Side-chain replacements in a nanobody directed at a nuclear transport factor 2 family protein

The target was a nuclear transport factor 2 family protein from Flavobacteriaceae: MTKINIQADCNNAPKKEFLKDFNIAFASADTDFLLNHVDENIQWTIYGDKKIEGKKHFEKAILEMKNYVADEMNIFTIITHGVEAAVNGSMKIKDSIYNFCDIYQFKSLGVKPLQKCILMLSKKIRP

The starting binder was a nanobody (VHH) of 113 residues: QVQLQESGGGLVQAGGSLRLSCAASGNYGSVYTNGWYRQAPGKEREFVAAIALGGITNYADSVKGRFTISRDNAKNTVYLQMNSLKPEDTAVYYCASGNGEYWGQGTQVTVSS

In silico complex, binder last:
């Protein structure tokens, strides 16, 4: 079970609450939640790795990640503006800590399915 | 369809190093997690290492600190750098897609004492 620490204040903002839940779903491998909240034409870019285009490819990718449940996730900051948003935090997966800063784009101004996600992930080597 | 081909195996003395390569062809763009497995004579195949999206890695306890998995998506190639080799590492090494859908034919690694 993933230990969740939220430092961000969602201010009862629907997009911030959604992004909190979406990141928790990533950390805990909740594939049904992830699939139900992305657009058919989702674009998922993982810098330094791959670009995944379309919901079918997104589904295969997250299913292949099911064994990488995080032991711990920290969410530090959530920022939203229009259809764009950013979330940063950290995750402990297996024996390593990863820091992330993600950029999101919603399909519309409401809390609609995500159309684009850009993941920046950096492995933290403990001194 | 994806085809996987291992290379880089051979005979090496204990304490030595080898680097295995796994070259992929076909629809490799739809493979997101890659792994290495090994099978010694008379034993069941066992997990060695895997690399997932974002460079997230996992290693069997028996190889942690000695083996390093990496991936070059521009070359459709996955690597296993094996250092501080022991006779117990002697096996046929296989690369595979993360869901186990595609497997290579294997490459022999023999570590002499």
């Amino acid at each position: 079970m993933t230990k969740i620490n939220i430092q961000a204040d969602c201010n009862n903002a629907p997009k911030k609450e959604f992004l909190k839940d979406f990141n928790i779903a990533f950390a805990s491998a909740d594939t049904d939640f992830l699939l139900n909240h992305v657009d058919e034409n989702i674009q998922w870019t993982i810098y330094g790795d791959k670009k995944i285009e379309g919901k079918k490819h997104f589904e295969k990718a997250i299913l292949e990640m099911k064994n990488y449940v995080a032991d711990e996730m920290n969410i530090f900051t959530i920022i939203t503006h229009g259809v764009e948003a950013a979330v940063n935090g950290s995750m402990k997966i297996k024996d390593s800590i990863y820091n992330f800063c993600d950029i999101y784009q919603f399909k519309s101004l409401g809390v609609k399915p995500l159309q684009k996600c850009i993941l920046m992930l950096s492995k933290k080597i403990r001194p | 369809q994806v085809q996987l081909q291992e290379s880089g195996g051979g005979l090496v003395q204990a304490g030595g190093s080898l680097r295995l390569s796994c070259a992929a062809s076909g629809n490799y763009g739809s493979v997101y997690t890659n792994g290495w497995y090994r099978q010694a004579p008379g034993k069941e195949r066992e997990f060695v290492a895997a690399i997932a999206l974002g460079g997230i890695t996992n290693y069997a306890d028996s190889v942690k600190g000695r083996f390093t998995i990496s991936r070059d998506n521009a070359k459709n190639t996955v690597y296993l750098q094996m250092n501080s080799l022991k006779p117990e590492d002697t096996a046929v090494y296989y690369c595979a897609s993360g869901n186990g859908e595609y497997w290579g034919q294997g490459t022999q690694v023999t570590v002499s004492s």

The site spanned a target helix bearing Lys60, Glu64 and Met65, neighbouring strands bearing Trp44, Asp49, Lys50, Ile93 and Tyr98, and loops bearing Tyr68, Lys94 and Asp95. The binder's CDR1 lay against the helix and Lys50, while CDR2 reached across the strands to Tyr68 and Lys94. Framework residues Lys64 and Arg71 formed salt bridges with target Asp95 and Asp49, respectively.

Residues are numbered sequentially along each chain, not by an antibody scheme. All structures and binding effects described here were predicted by a model, and none is an experimental observation. Each mutant was made from, and compared with, the running best.

1. Asn58Asp, when placed in the starting design, shifted predicted binding very unfavourably. Asn58 in CDR2 had rested against target Lys94, so a carboxylate might have been expected to pair with that lysine. The mutant could not be placed reliably on the target, however, leaving no contacts to explain the loss. The starting design remained the running best.

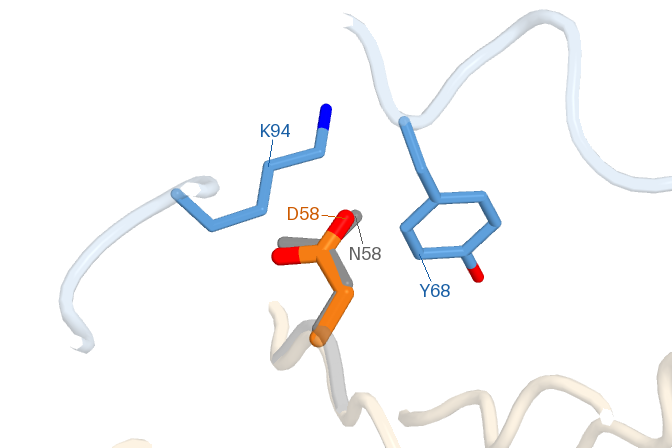
Asn58Asp overlaid on the earlier pose, with the old side chain in gray, the new one in orange, and target Tyr68 and Lys94 in blue. The close-ups each come from a single predicted structure, whose polar contacts are dashed; the text counts only contacts that most of the models share.

2. According to the prediction, Ala52Leu made the binder better at holding the target. The CDR2 alanine had touched only target Tyr68, whereas leucine also reached Met65, probably filling nonpolar space that a methyl group could not. Tyr68 gained binder Phe47 and Ala50 as partners while losing Ile56, and binder Thr33 settled against target Glu64. This mutant became the running best.

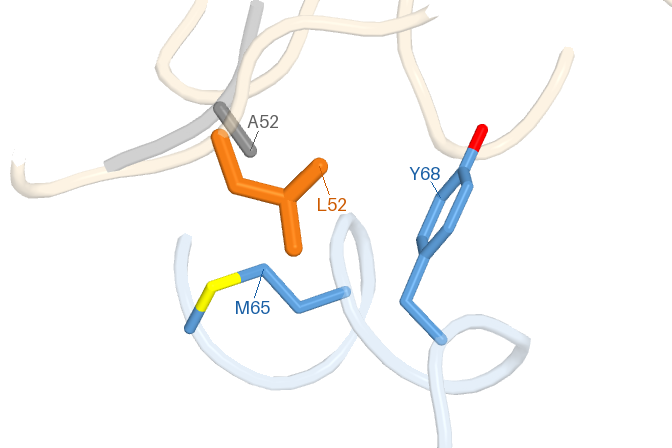
Ala52Leu beside target Met65 and Tyr68.

3. In silico, the affinity of the Leu53Phe mutant declined relative to the running best. Leu53 in CDR2 occupied a largely hydrophobic patch formed by target Trp44, Ile46, Lys50, Ile52 and Met65. Phenylalanine kept these partners and added Ala61, but binder Phe47 parted from target Tyr68. The rigid ring may have fitted less comfortably despite its wider reach, and leucine was retained.

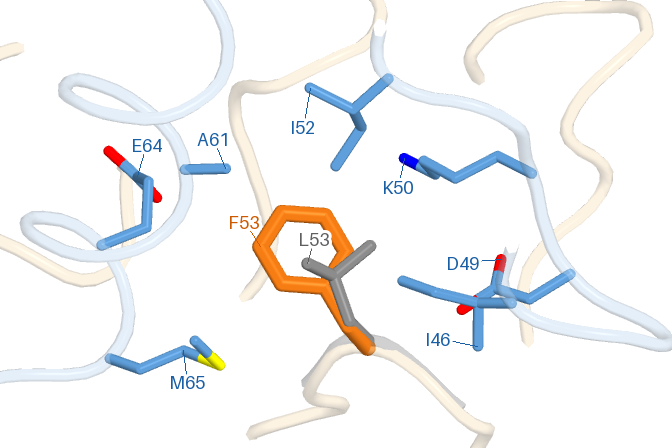
Leu53Phe among target Ile46, Lys50, Ile52, Ala61 and Met65.

4. The next replacement was Ile56Thr, and the modelled hold on the target became far looser. Ile56 in CDR2 had nestled against target Ile93, Tyr98 and Leu121, and no dependable pose emerged without it. Threonine is also branched, but it is shorter and carries a hydroxyl, which presumably suited this nonpolar cluster poorly. The mutant was discarded.

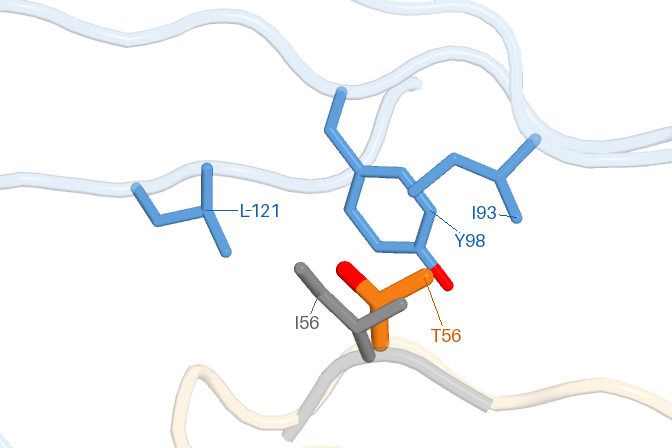
Ile56Thr overlaid on the earlier pose, with target Ile93, Tyr98 and Leu121.

5. Leu53Val, introduced into the running best, left predicted binding about where it was. Valine still met target Trp44 and Met65 but no longer packed against Ile46, Lys50 or Ile52. New CDR1 contacts may have compensated, since Ser30 leaned on target Lys60 and Tyr32 hydrogen-bonded to target His57. Leu53 stayed in place.

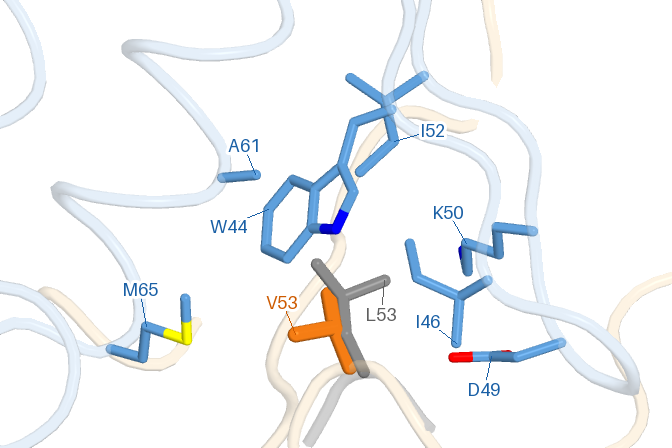
Leu53Val with target Trp44, Ile46, Lys50, Ile52 and Met65.

6. Leu52Met and Ile56Asp together were predicted to make the binder far worse at holding the target. Leu52 had contacted target Met65 and Tyr68, and Ile56 the cluster around target Tyr98, but the mutant's position was too uncertain to assign contacts. Burying a charge at position 56 was a plausible cause, given the threonine result, although the effect of methionine was not isolated. Neither replacement was kept.

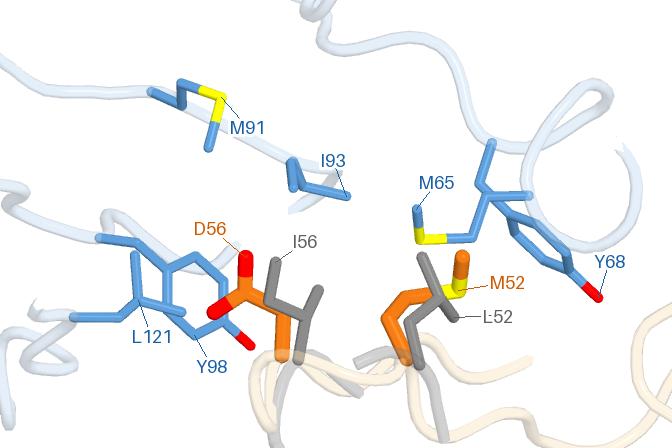
Leu52Met and Ile56Asp overlaid on the earlier pose, with target Met65, Tyr68, Ile93, Tyr98 and Leu121.

7. The computed affinity of the Ser30Asp mutant improved over the running best. This CDR1 position kept its backbone hydrogen bond to target Lys60 and gained a hydrogen bond to His57. A carboxylate probably suited a stretch of helix offering both histidine and lysine. Elsewhere, binder Thr33 gained a hydrogen bond to target Glu64, although binder Glu101 came close to that same acid. Binder Phe47 and Leu52 also lost their respective contacts with target Tyr68 and Met65. Asp30 was carried forward alongside Leu52.

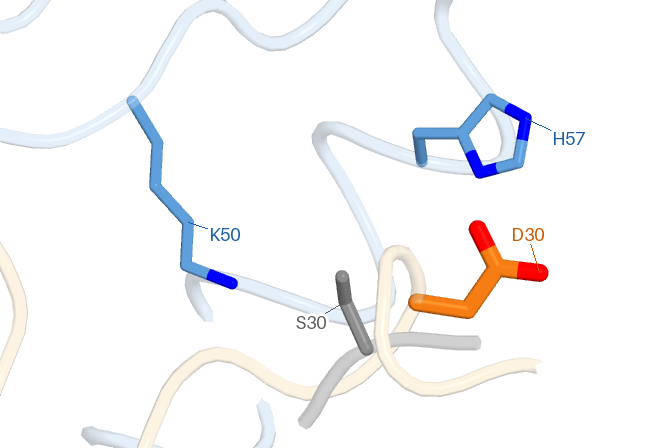
Ser30Asp near target Lys50 and His57.

8. With Asn99Phe, the predicted hold on the target was looser. Asn99 in CDR3 had lain against target Glu64, whereas phenylalanine met Tyr68 instead. That tyrosine lost binder Ala50 and gained a hydrogen bond with binder Asn58, while Leu52 regained target Met65. Giving up Glu64 may have outweighed these gains, and the running best was unchanged.

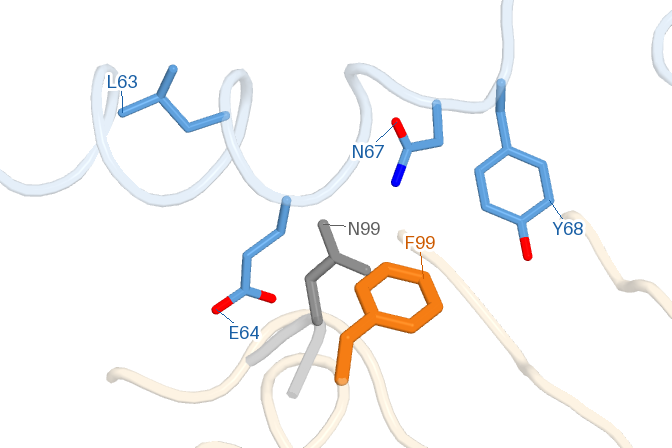
Asn99Phe with target Leu63, Glu64, Asn67 and Tyr68.

9. Asn58Asp and Asn99Phe, placed together in the running best, shifted predicted binding favourably. Asn58 by now touched both target Tyr68 and Lys94; aspartate preserved this packing and added a hydrogen bond to the tyrosine and a salt bridge to the lysine. Phe99 contacted both target Glu64 and Tyr68. Binder Thr57 gained a hydrogen bond to target Lys123, while Tyr32 lost its backbone bond to Glu64. Comparison with mutant 8 showed that Asp58 helped in this setting, plausibly through its salt bridge. Because it had been harmful in the starting design, its value appeared to depend on the other replacements present. The double mutant became the running best.

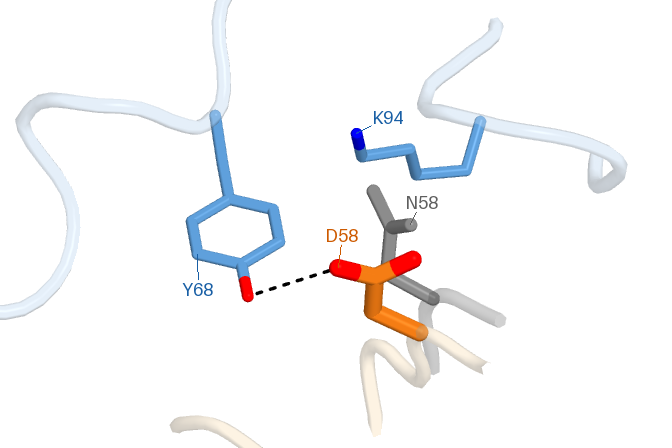
Asn58Asp beside target Tyr68 and Lys94.

10. According to the model, Gly55Phe made the binder worse at holding the target. The CDR2 glycine had only grazed target Asp49 and Tyr98, whereas the ring engaged Ile46, Tyr98 and Ser122. Nearby, however, binder Leu53 lost target Lys50, Ile52 and Ala61. Added bulk, or the loss of glycine's backbone freedom, may have disturbed the seating of the loop. Glycine was retained.

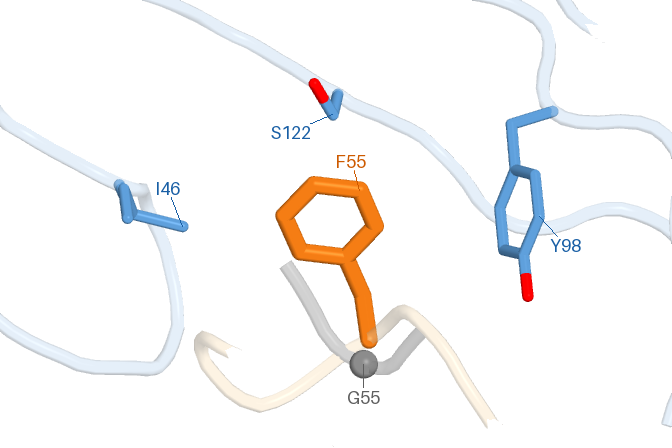
Gly55Phe with target Ile46, Tyr98 and Ser122.

11. In silico, the affinity of the Ile56Trp mutant fell far below that of the running best. Tryptophan found no lasting contact in place of isoleucine's packing with target Ile93, Tyr98 and Leu121. The binder shifted, losing hydrogen bonds from Thr57 to target Lys123 and from Asn73 to the backbone of target Asp49. The indole was probably too large for this position, and the mutant was set aside.

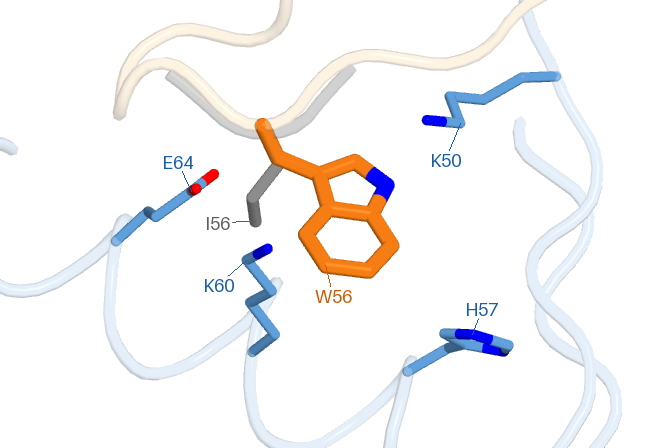
Ile56Trp, with the earlier binder overlaid on the new pose, and target Lys50, His57, Lys60 and Glu64.

12. Tyr28Phe was combined with Gly54Leu, and the expected hold was neither tighter nor looser. Either ring at position 28 in CDR1 merely brushed target Lys50. Leu54 in CDR2 kept the backbone hydrogen bond to target Asp49 and added packing with Phe26, Ile46 and Met65. Possibly offsetting this, binder Asp30, Ile56 and Thr57 lost their respective interactions with target His57, Leu121 and Lys123. Neither replacement was adopted.

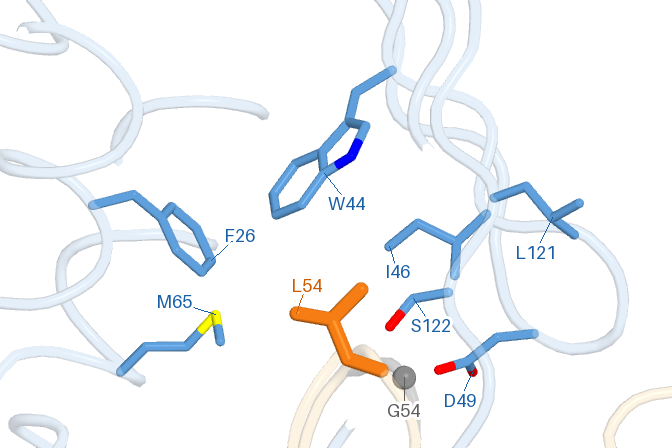
Gly54Leu in the double mutant, with target Phe26, Ile46, Asp49, Met65 and Leu121.

13. Gly54Leu alone left modelled binding essentially where it was. Glycine had offered only its backbone bond to target Asp49, while leucine also reached Phe26, Ile46, Met65 and Leu119. Binder Ile56 again lost target Leu121, and Thr57 its bond to Lys123, suggesting that the new packing came at the expense of the adjoining part of the loop. Gly54 remained.

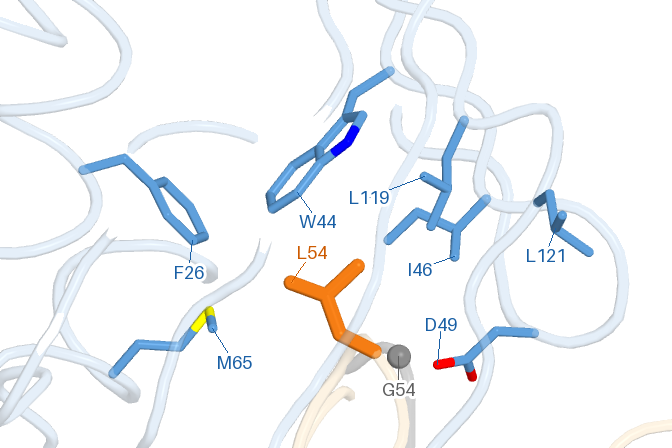
Gly54Leu with target Phe26, Ile46, Asp49, Met65 and Leu119.

14. Tyr28Phe alone was predicted to make the binder no better or worse at holding the target. Tyrosine's marginal contact with target Lys50 disappeared without other changes, so the hydroxyl seemed to contribute little. The running best kept Tyr28.

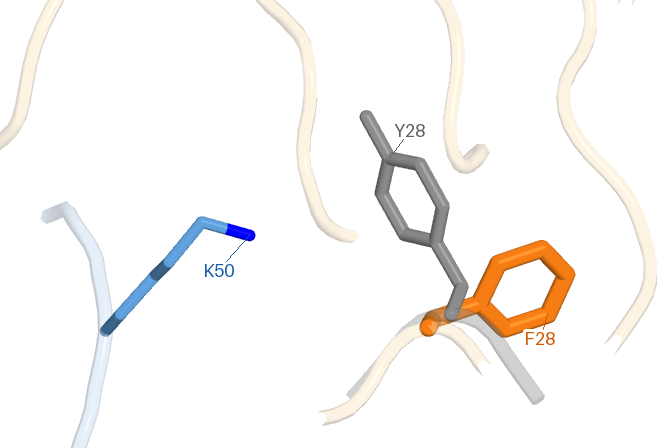
Tyr28Phe and target Lys50.

15. The computed affinity of the mutant carrying Tyr28Leu and Glu101Ser was on par with the running best. Neither new residue made persistent contact, and binder Asp30 lost its backbone bond to target Lys60. Glu101 in CDR3 had formed a salt bridge with Lys60 while lying near target Glu64, so its removal may have cancelled an attraction and a repulsion together. The pair was not carried forward.

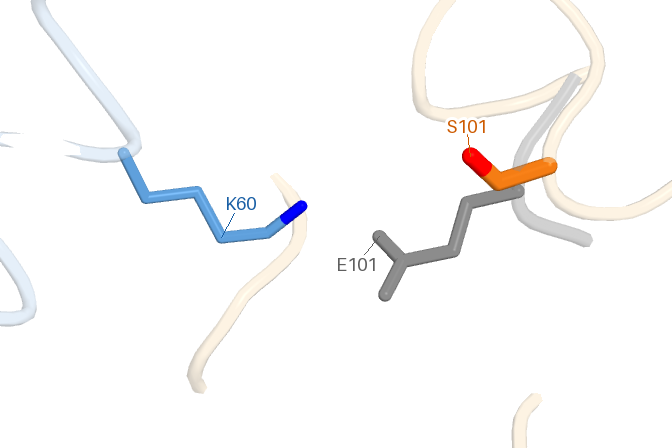
Glu101Ser and target Lys60.

16. After Phe99Thr, the predicted hold was neither tighter nor looser. Threonine stayed against target Glu64 but gave up Tyr68. Binder Tyr32 recovered its backbone bond to Glu64, while Leu53 lost target Ala61 and Thr57 its bond to target Lys123. The aromatic ring thus appeared dispensable, although the running best retained it.

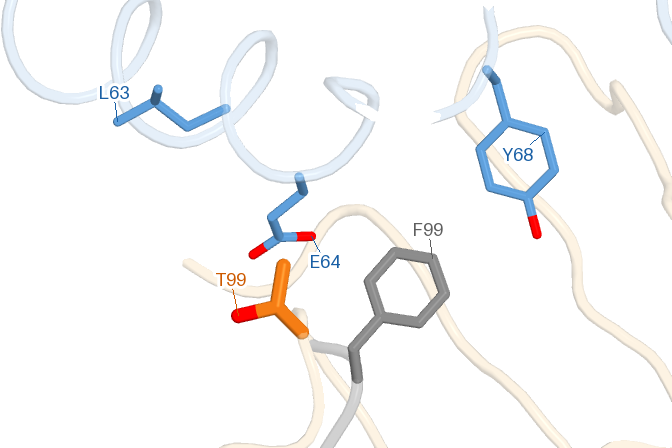
Phe99Thr with target Leu63, Glu64 and Tyr68.

17. Phe99Ile, when placed in the running best, left predicted binding about the same. Isoleucine likewise kept target Glu64 without Tyr68; binder Tyr32 regained its backbone bond, and Leu53 lost target Ala61. Polar, aliphatic and aromatic residues had now served similarly here, perhaps because all packed against Glu64. The replacement was not adopted.

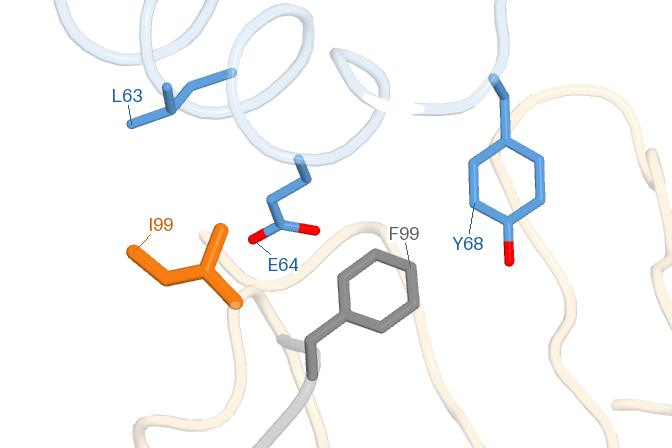
Phe99Ile with target Leu63, Glu64 and Tyr68.

The best design overall was mutant 9, which carried Ser30Asp, Ala52Leu, Asn58Asp and Asn99Phe. Its interface was modelled with confidence, and its predicted binding was far better than that of the starting design.

Its sequence was: QVQLQESGGGLVQAGGSLRLSCAASGNYGDVYTNGWYRQAPGKEREFVAAILLGGITDYADSVKGRFTISRDNAKNTVYLQMNSLKPEDTAVYYCASGFGEYWGQGTQVTVSS

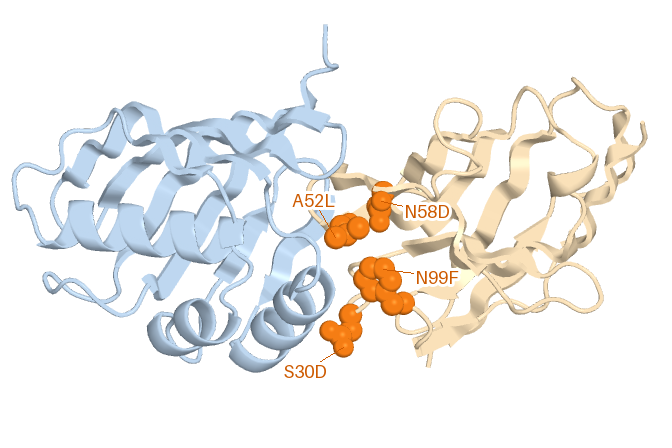
The final complex, with the target in pale blue, the binder in pale orange and the side chains that differ from the start as orange spheres.

Against this target, the predictions favoured medium-sized aliphatic side chains in CDR2: Leu52 against target Met65 and Tyr68, leucine or valine at 53 against Trp44 and Met65, and Ile56 against Ile93, Tyr98 and Leu121. Around this core they favoured binder Asp30 beside target His57 and Lys60 and, with the other retained replacements present, Asp58 beside Tyr68 and Lys94. The framework salt bridges to target Asp49 and Asp95 were present in both the starting and final designs. With Asp58 in place, binder position 99 accepted phenylalanine, threonine or isoleucine, while the replacements tried at 28, 54 and 101 brought no net gain. The predictions argued against phenylalanine at 53 or 55, even where it added contacts, and most strongly against a polar or very bulky residue at 56.